An arginine projects from a helix of the YCII-related domain-containing protein from Actinomycetes, bringing a positive charge to a site otherwise notable for two phenylalanines and a short stretch of strand. That site is the target of a 79-residue minibinder. All structures and binding effects described here are in silico predictions, not measurements.

Target: MDDGAAHEPEEWVVLLHTPGPGVDGPIFGDPRFAHHRAFLQSMAERGWLVAAGPFGDAGAEGMTVLRVRGPGAAAEAKRLAEADQSVTQGLLTVRVRPWRVVSQAEPATS

Starting binder: SGPGDRPLVVVRFRNEDGREWRLVVYLTPDGEYVVEAESVQVVVVESSDVREALLIAAAYAGIPEAVVERVLREVRRAR

Predicted starting complex, target first:
């Protein structure tokens, strides 16, 4: 697609989610989760979405990994993650963390 | 485990956002259910509890409740 990727470094951004304050029901059945799905879809359309899902050991907590490229892209990813309507409407929190990936293996094929 | 295992269920559906998806449920040799839903992206959930796997997959793939219940019935019949 973009053969210029080698001159713009990739930046990794991790989004950490917990249920919002006062959320006491299951988040996966909450109608507001559709906003989170829309956010993830928009990250995928930008080519930024690497992976997302709940932690296996932490109930309703979860993580999204983005890989972005270009000037200002990490700041824009942060802005969009904080503007996710599942966050602004209180279903989820988000903590946005830049992540320096220093060790990475080739993806396995299955 | 992988998509080469015999599927218990294969269905196509229109998700809650109007997109066409394909859903496969299979059982791994280790006894885990794998729910795989695919469109322009892939949602995969593995659990020993097929209901749990489907509910998480439904949140991420927008699987309508009626489709979830149909798939659960088909898993029970196929096993």
């Amino acid at each position: 697609m973009d053969d210029g990727a080698a001159h713009e470094p990739e930046e990794w951004v991790v989004l950490l989610h917990t249920p919002g304050p006062g959320v006491d029901g299951p988040i996966f059945g909450d109608p507001r989760f559709a906003h989170h799905r829309a956010f993830l879809q928009s990250m995928a359309e930008r080519g930024w979405l690497v992976a997302a899902g709940p932690f296996g050991d932490a109930g309703a907590e979860g993580m999204t990994v983005l890989r972005v490229r270009g000037p200002g892209a990490a700041a824009e990813a942060k802005r969009l993650a904080e503007a996710d309507q599942s966050v602004t409407q209180g279903l989820l929190t988000v903590r946005v963390r830049p992540w320096r990936v220093v060790s990475q293996a080739e993806p396995a094929t299955s | 485990s992988g998509p080469g295992d015999r599927p218990l269920v294969v269905v196509r559906f229109r998700n809650e956002d109007g997109r066409e998806w394909r859903l496969v449920v299979y059982l791994t040799p280790d006894g885990e259910y794998v729910v795989e839903a695919e469109s322009v992206q892939v949602v995969v959930v593995e659990s020993s509890d097929v209901r749990e796997a489907l509910l998480i997959a439904a949140a991420y793939a927008g699987i309508p409740e009626a489709v979830v219940e149909r798939v659960l019935r088909e898993v029970r019949r196929a096993r």

The site comprises target F28, G29, F33, R37, L40, Q41, A44 and E45 in helices, G53 and P54 in a strand, and L49 in a loop. Substitutions always refer to the binder. Each variant is built on the baseline, the best design so far, and compared with it.

D17Y/I56V/A59T/Y60F alters a loop and the binder's first helix. D17 forms a salt bridge with target R37, while I56 rests on target F28 and P54. A59 meets target F28 and F33 and hydrogen-bonds to R37 through its backbone, and Y60 spans target F28, F33, L40, G53 and P54. The variant is predicted to bind far less strongly than the baseline. No reliable pose emerges; losing the charge pair while reshaping the hydrophobic face may be too much.

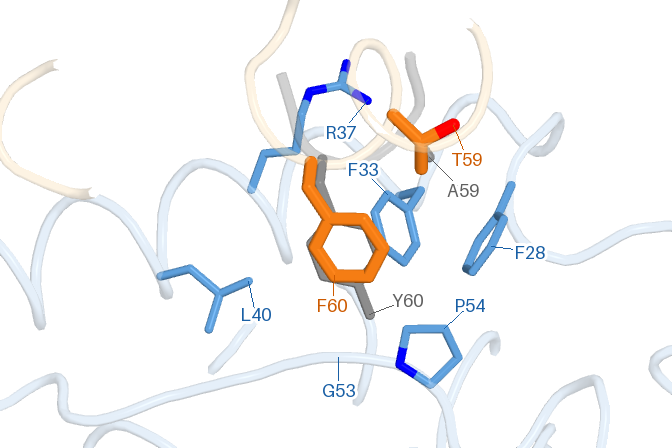
Y60F and A59T near target F28, F33 and R37, with old side chains gray, new ones orange and target residues blue. Each close-up shows one of several predicted models, with close polar atoms joined by dashes; the text follows the consensus of the predictions, so the two can differ.

Q41M/I56Q/A59D/A61R replaces binder Q41, which hydrogen-bonds to target Q41, along with the hydrophobic contacts I56 and A59, and A61, which grazes target R37. Introduced into the baseline, the set produces a large predicted loss in binding. The binder's placement becomes uncertain, plausibly because polar and charged groups suit the phenylalanine surface poorly.

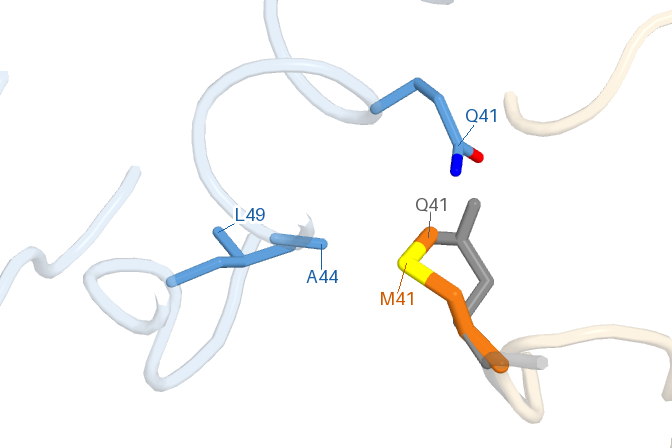
Q41M, overlaid on the earlier pose, with target Q41, A44 and L49.

In E16G/Y60H/A61W/G62P, loop residue E16 starts out salt-bridged to target R37, which A61 and G62 only brush, and Y60 covers the hydrophobic patch. Modelled engagement of the target wanes sharply. There is no dependable pose. Histidine is smaller and more polar than tyrosine, and proline may strain the turn after the helix.

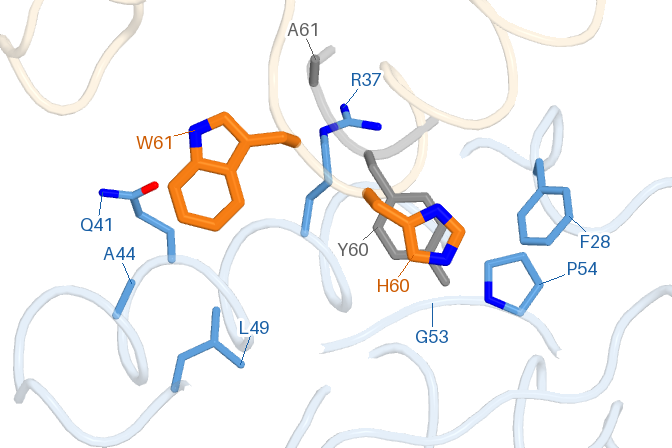
Y60H and A61W near target F28, R37 and P54.

E16D/L55T/A58E/Y60F changes the E16 salt bridge and the Y60 ring, plus two helix residues at the margin, L55 by target F28 and A58 by target R37. This variant is expected to bind less strongly. F60 keeps the tyrosine's partners, T55 and E58 stay peripheral, and binder Q41 gains contact with target A44. The shorter D16 hardly reaches R37, though the loss cannot be assigned to it alone.

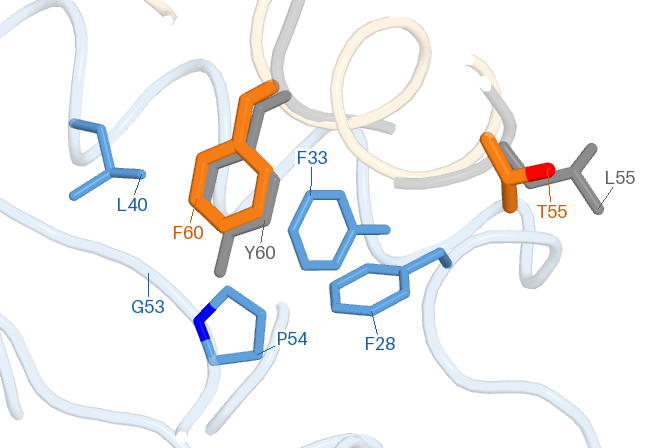
Y60F and L55T with target F28, F33, L40, G53 and P54.

Q41M/A59G/G62D/A66S touches the glutamine-to-glutamine hydrogen bond, the A59 methyl on the target's phenylalanines, G62 near target R37, and A66, a second-helix residue off the interface. Against the target, it performs far worse than the baseline in prediction. Its pose is unresolved. Glycine removes the methyl and tends to destabilize helices, either of which could contribute.

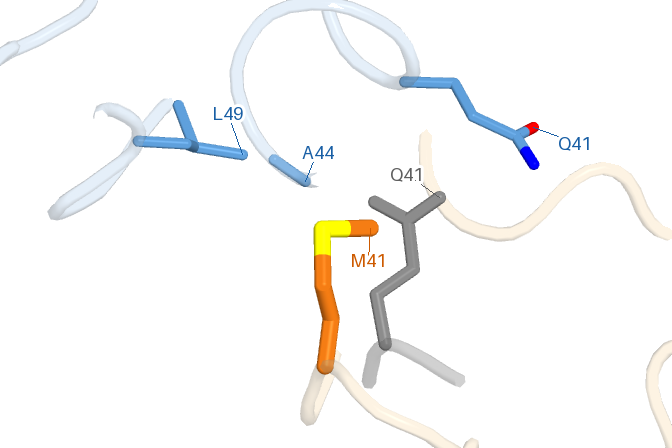
Q41M beside target Q41, A44 and L49.

L55N/A58S/A59I/Y60F falls entirely in the first helix, where L55 and A58 skirt the target and A59 and Y60 sit against its phenylalanines. Computed binding is far weaker, and no arrangement of the complex is trustworthy. Since F60 can keep the ring's contacts, a likelier culprit is branched I59 crowding a close-fitting spot.

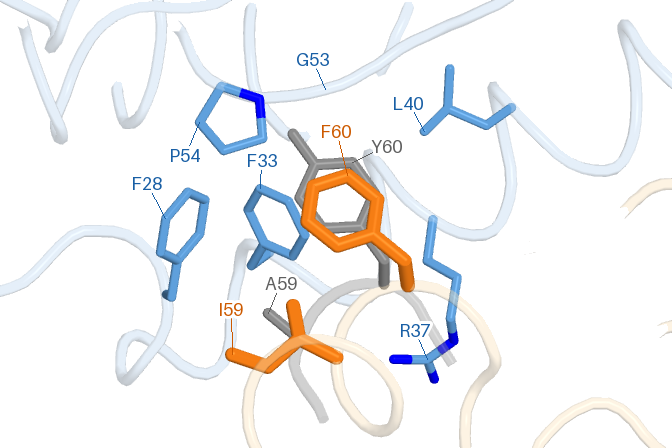
Y60F and A59I near target F28, F33 and R37.

E16S/D17E/A59T/A61L involves both acids paired with target R37, as well as A59, whose backbone bonds to that arginine, and nearby A61. The substitutions produce a steep predicted drop in binding. No clear pose remains. E17 retains the charge but changes its reach, and T59 again adds a branch where alanine fits.

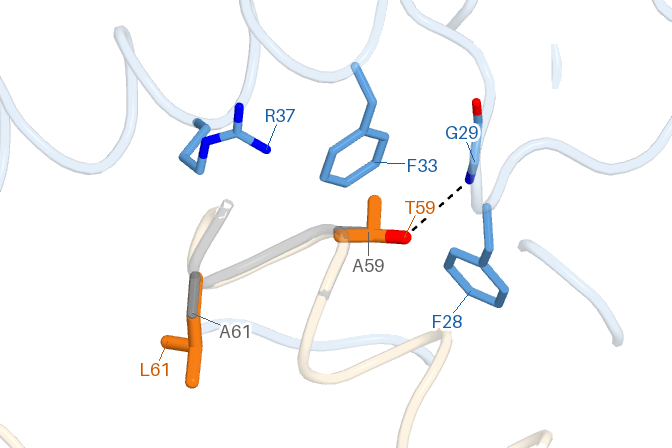
A59T and A61L near target F28, G29, F33 and R37.

E16W/Q41T/Y60K/A61W replaces an acid paired with target R37, the partner of target Q41, the tyrosine on the hydrophobic patch and a marginal alanine. Predicted engagement falls greatly, and the binder finds no settled position. A charged, flexible lysine is probably a poor stand-in for a flat ring, and two tryptophans add considerable bulk.

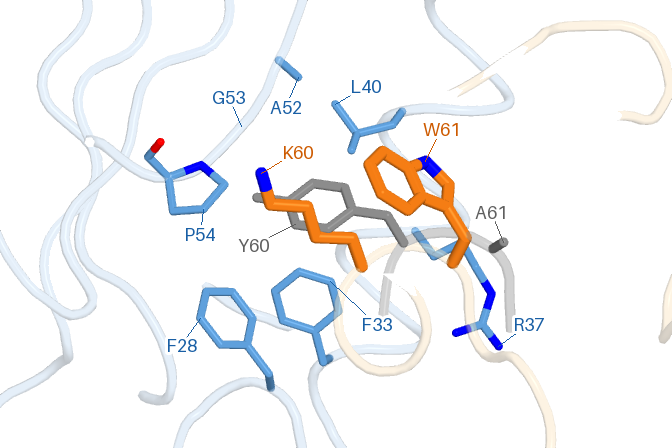
Y60K and A61W, overlaid on the earlier pose, with target F28, F33, R37 and P54.

R19W/Q41N/A59E/Y60K includes R19, a strand residue that lies against target Q41 and salt-bridges to target E45. Binder Q41 supplies a hydrogen bond, and A59 and Y60 supply hydrophobic contact. The variant is expected to bind far less strongly. Its pose is indeterminate, consistent with removing a charge pair and facing the phenylalanines with two charges.

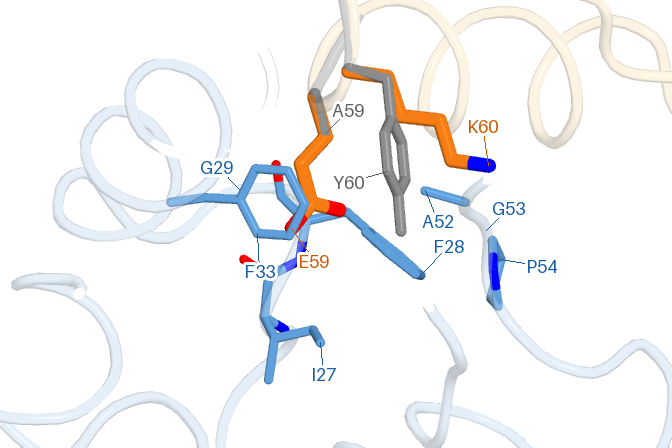
Y60K and A59E, overlaid on the earlier pose, with target F28, F33 and P54.

In V11E/V40T/L55E/I56E, strand residue V11 is off the interface, loop residue V40 grazes target Q41, L55 grazes target F28, and I56 lies on F28 and P54. The variant performs worse than the baseline in the model. T40 gains a hydrogen bond to target Q41, but E55 loses contact and E56 keeps only F28. Reduced hydrophobic cover may outweigh the new bond.

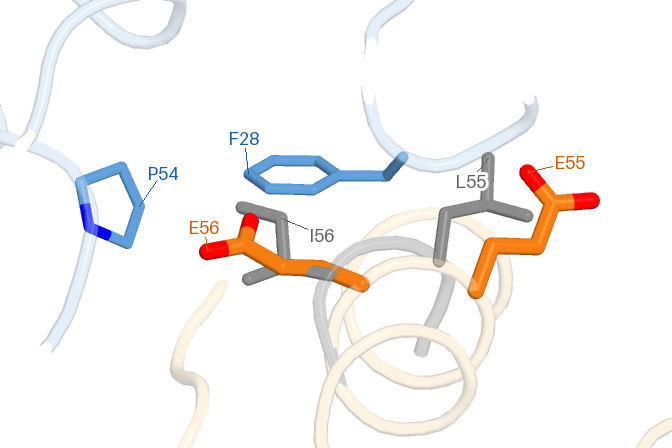
I56E and L55E beside target F28 and P54.

E16L/W21V/E46Q/R79A combines the E16 salt bridge to target R37 with three positions that make no steady target contact. The variant is predicted to bind more strongly and becomes the baseline. L16 only brushes R37, and the hydrogen bond between the two Q41 residues disappears. These contacts do not explain the gain, but they suggest that the E16 salt bridge is dispensable while D17 remains.

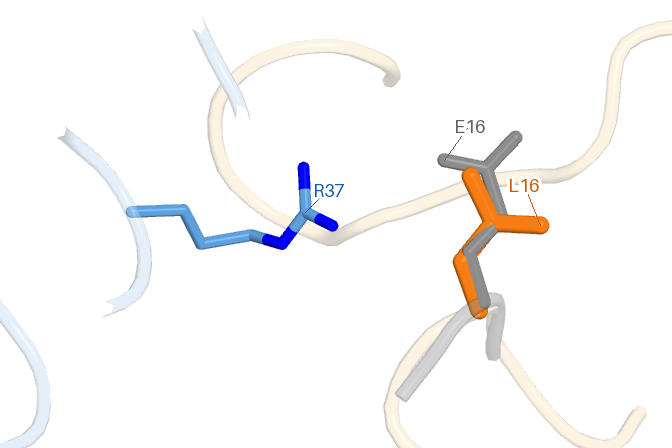
E16L beside target R37.

L16G/L55A/I56L/A59G changes the light contacts of L16 with target R37 and L55 with target F28, and the firmer ones of I56 and A59 on the hydrophobic patch. The result is a large computed loss in binding. G16 leaves the target, A55 stays marginal and L56 retains F28 and P54. G59 keeps the backbone hydrogen bond but loses both phenylalanines, suggesting that the alanine methyl matters.

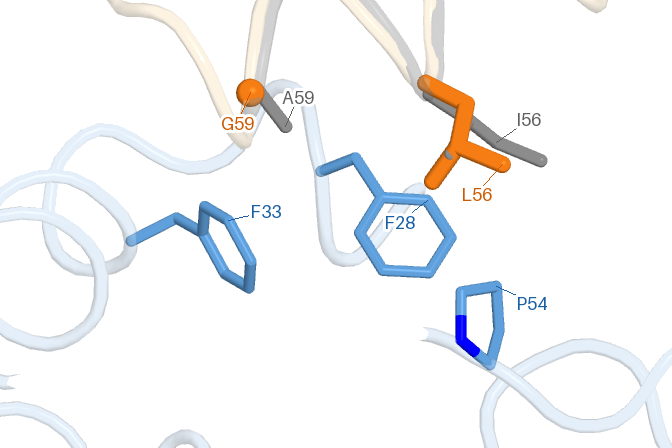
A59G and I56L with target F28, F33 and P54.

L55K/Y60I/A61V/G62T replaces the broadly contacting Y60 and three residues at the fringes of target F28 and R37. Modelled engagement weakens drastically, leaving no credible pose. Isoleucine is hydrophobic but lacks the ring's reach, and a run of β-branched residues may unsettle the end of the helix.

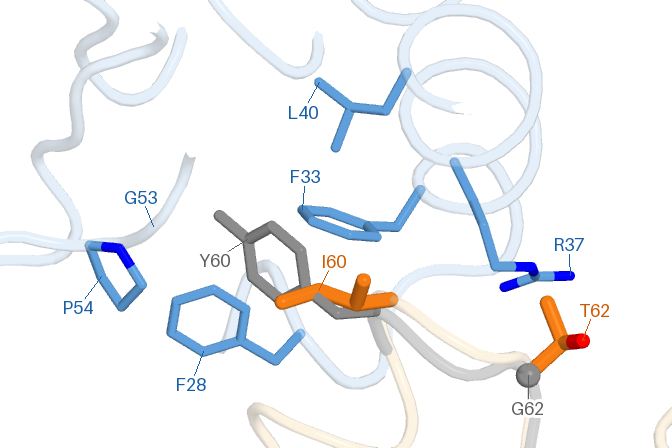
Y60I and G62T, overlaid on the earlier pose, with target F28, F33, R37 and P54.

D17F/L55Q/A58M/Y60F alters the remaining acid paired with target R37, the peripheral L55 and A58, and the tyrosine on the patch. This variant is expected to bind much less strongly. It cannot be placed reliably, perhaps because neither position 16 nor position 17 now offers the arginine a negative charge.

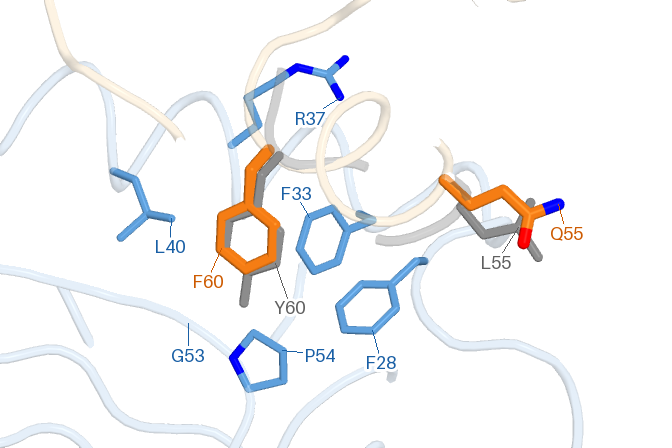
Y60F and L55Q near target F28, F33, L40 and P54.

In R19H/Q41K/A58E/A61D, R19 starts paired with target E45, binder Q41 rests on target A44, and both alanines border target R37. Predicted performance is far worse than the baseline's. H19 hydrogen-bonds to target Q41 in place of the salt bridge, K41 just skims target Q41 and L49, and neither new acid pairs with R37. The lost salt bridge and packing may both count.

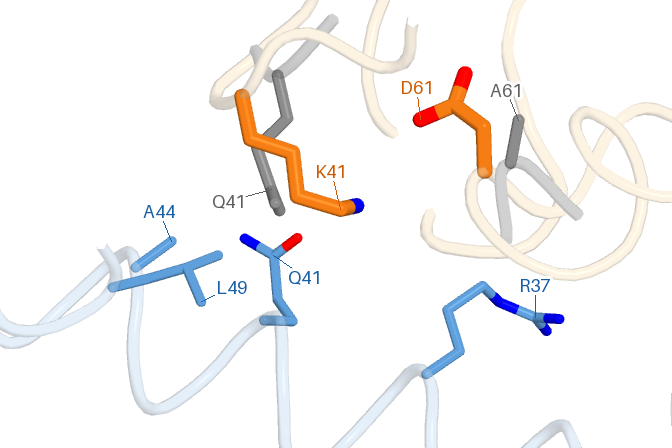
Q41K and A61D with target R37, Q41, A44 and L49.

E38I/Q41L/V50I/E74R changes binder Q41, in contact with target A44, and three residues off the interface. Computed binding is stronger, and the variant is carried forward as the baseline. L41 lies against target L40 and Q41, while binder V40 settles onto target Q41 and L55 onto target F28. Leucine plausibly suits this partly nonpolar surface, although methionine here appears only in poorer variants and the other substitutions may share the credit.

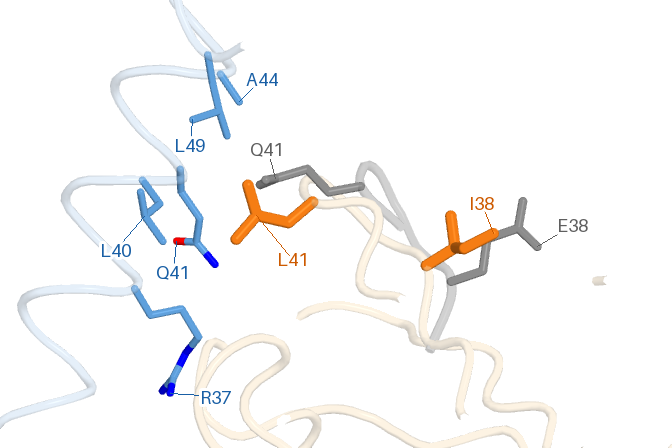
Q41L and E38I near target L40, Q41, A44 and L49.

G2S/D17R/L41T/Y60V covers the noncontacting G2, the newly placed L41, the Y60 ring, and D17, which now bonds to both target R37 and target Q41. Together they produce a severe predicted loss in binding. No convincing pose survives. R17 would face a like charge, and valine probably covers too little of the patch.

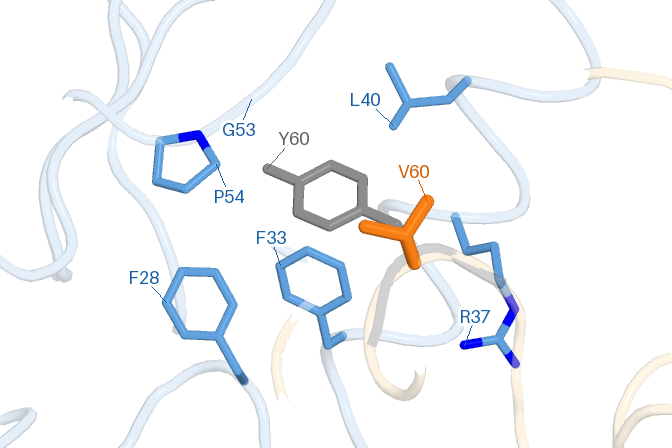
Y60V, overlaid on the earlier pose, with target F28, F33, L40, G53 and P54.

In P7E/E20D/V40L/A58S, strand residues P7 and E20 make no steady contact, V40 rests on target Q41, and A58 borders target R37. Modelled engagement intensifies, and these substitutions are kept. Binder L40 reaches target E45 as well as Q41, S58 stays peripheral, and binder L41 gives up target L40. The longer leucine may help by covering the nonpolar stems of both polar side chains, though its effect is not isolated.

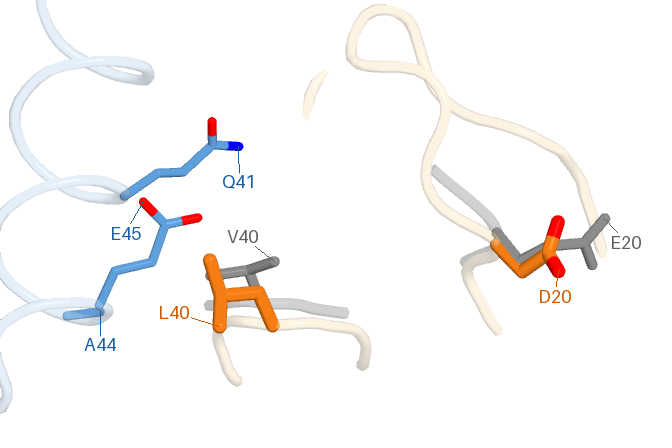
V40L and E20D near target Q41, A44 and E45.

This last variant is the best overall, carrying E16L/W21V/E46Q/R79A, E38I/Q41L/V50I/E74R and P7E/E20D/V40L/A58S. It is predicted to bind far better than the starting design, with a confidently modelled interface.

Final binder: SGPGDRELVVVRFRNLDGRDVRLVVYLTPDGEYVVEAISLLVVVVQSSDIREALLIASAYAGIPEAVVERVLRRVRRAA

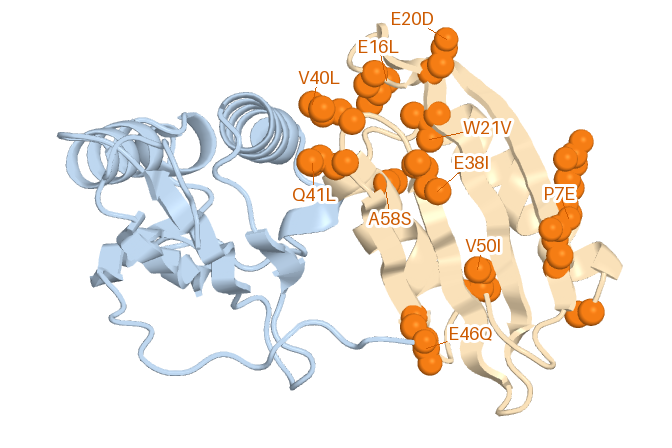
The whole final complex, with the target pale blue, the binder pale orange and side chains that differ from the start as orange spheres.

For this target, the predictions favor a hydrophobic helix face supported by charge pairs. Binder Y60 spreads an aromatic ring over target F28, F33, L40, G53 and P54. A59 fits a small methyl against both phenylalanines and bonds its backbone to target R37, while L55 and I56 add aliphatic cover on F28. Binder D17 supplies a short acid for target R37 and Q41, and R19 a long base for target E45. Leucines suit the binder's loop, with position 40 on target Q41 and E45 and position 41 finishing on target L49.

The predictions disfavor charges on the hydrophobic face, glycine or larger residues at 59, nonaromatic residues at 60, and replacement of D17 or R19. Even phenylalanine at 60 occurs only in poorer variants, whereas position 16 can do without its acid. Because every variant combines several substitutions, each of these preferences is an inference.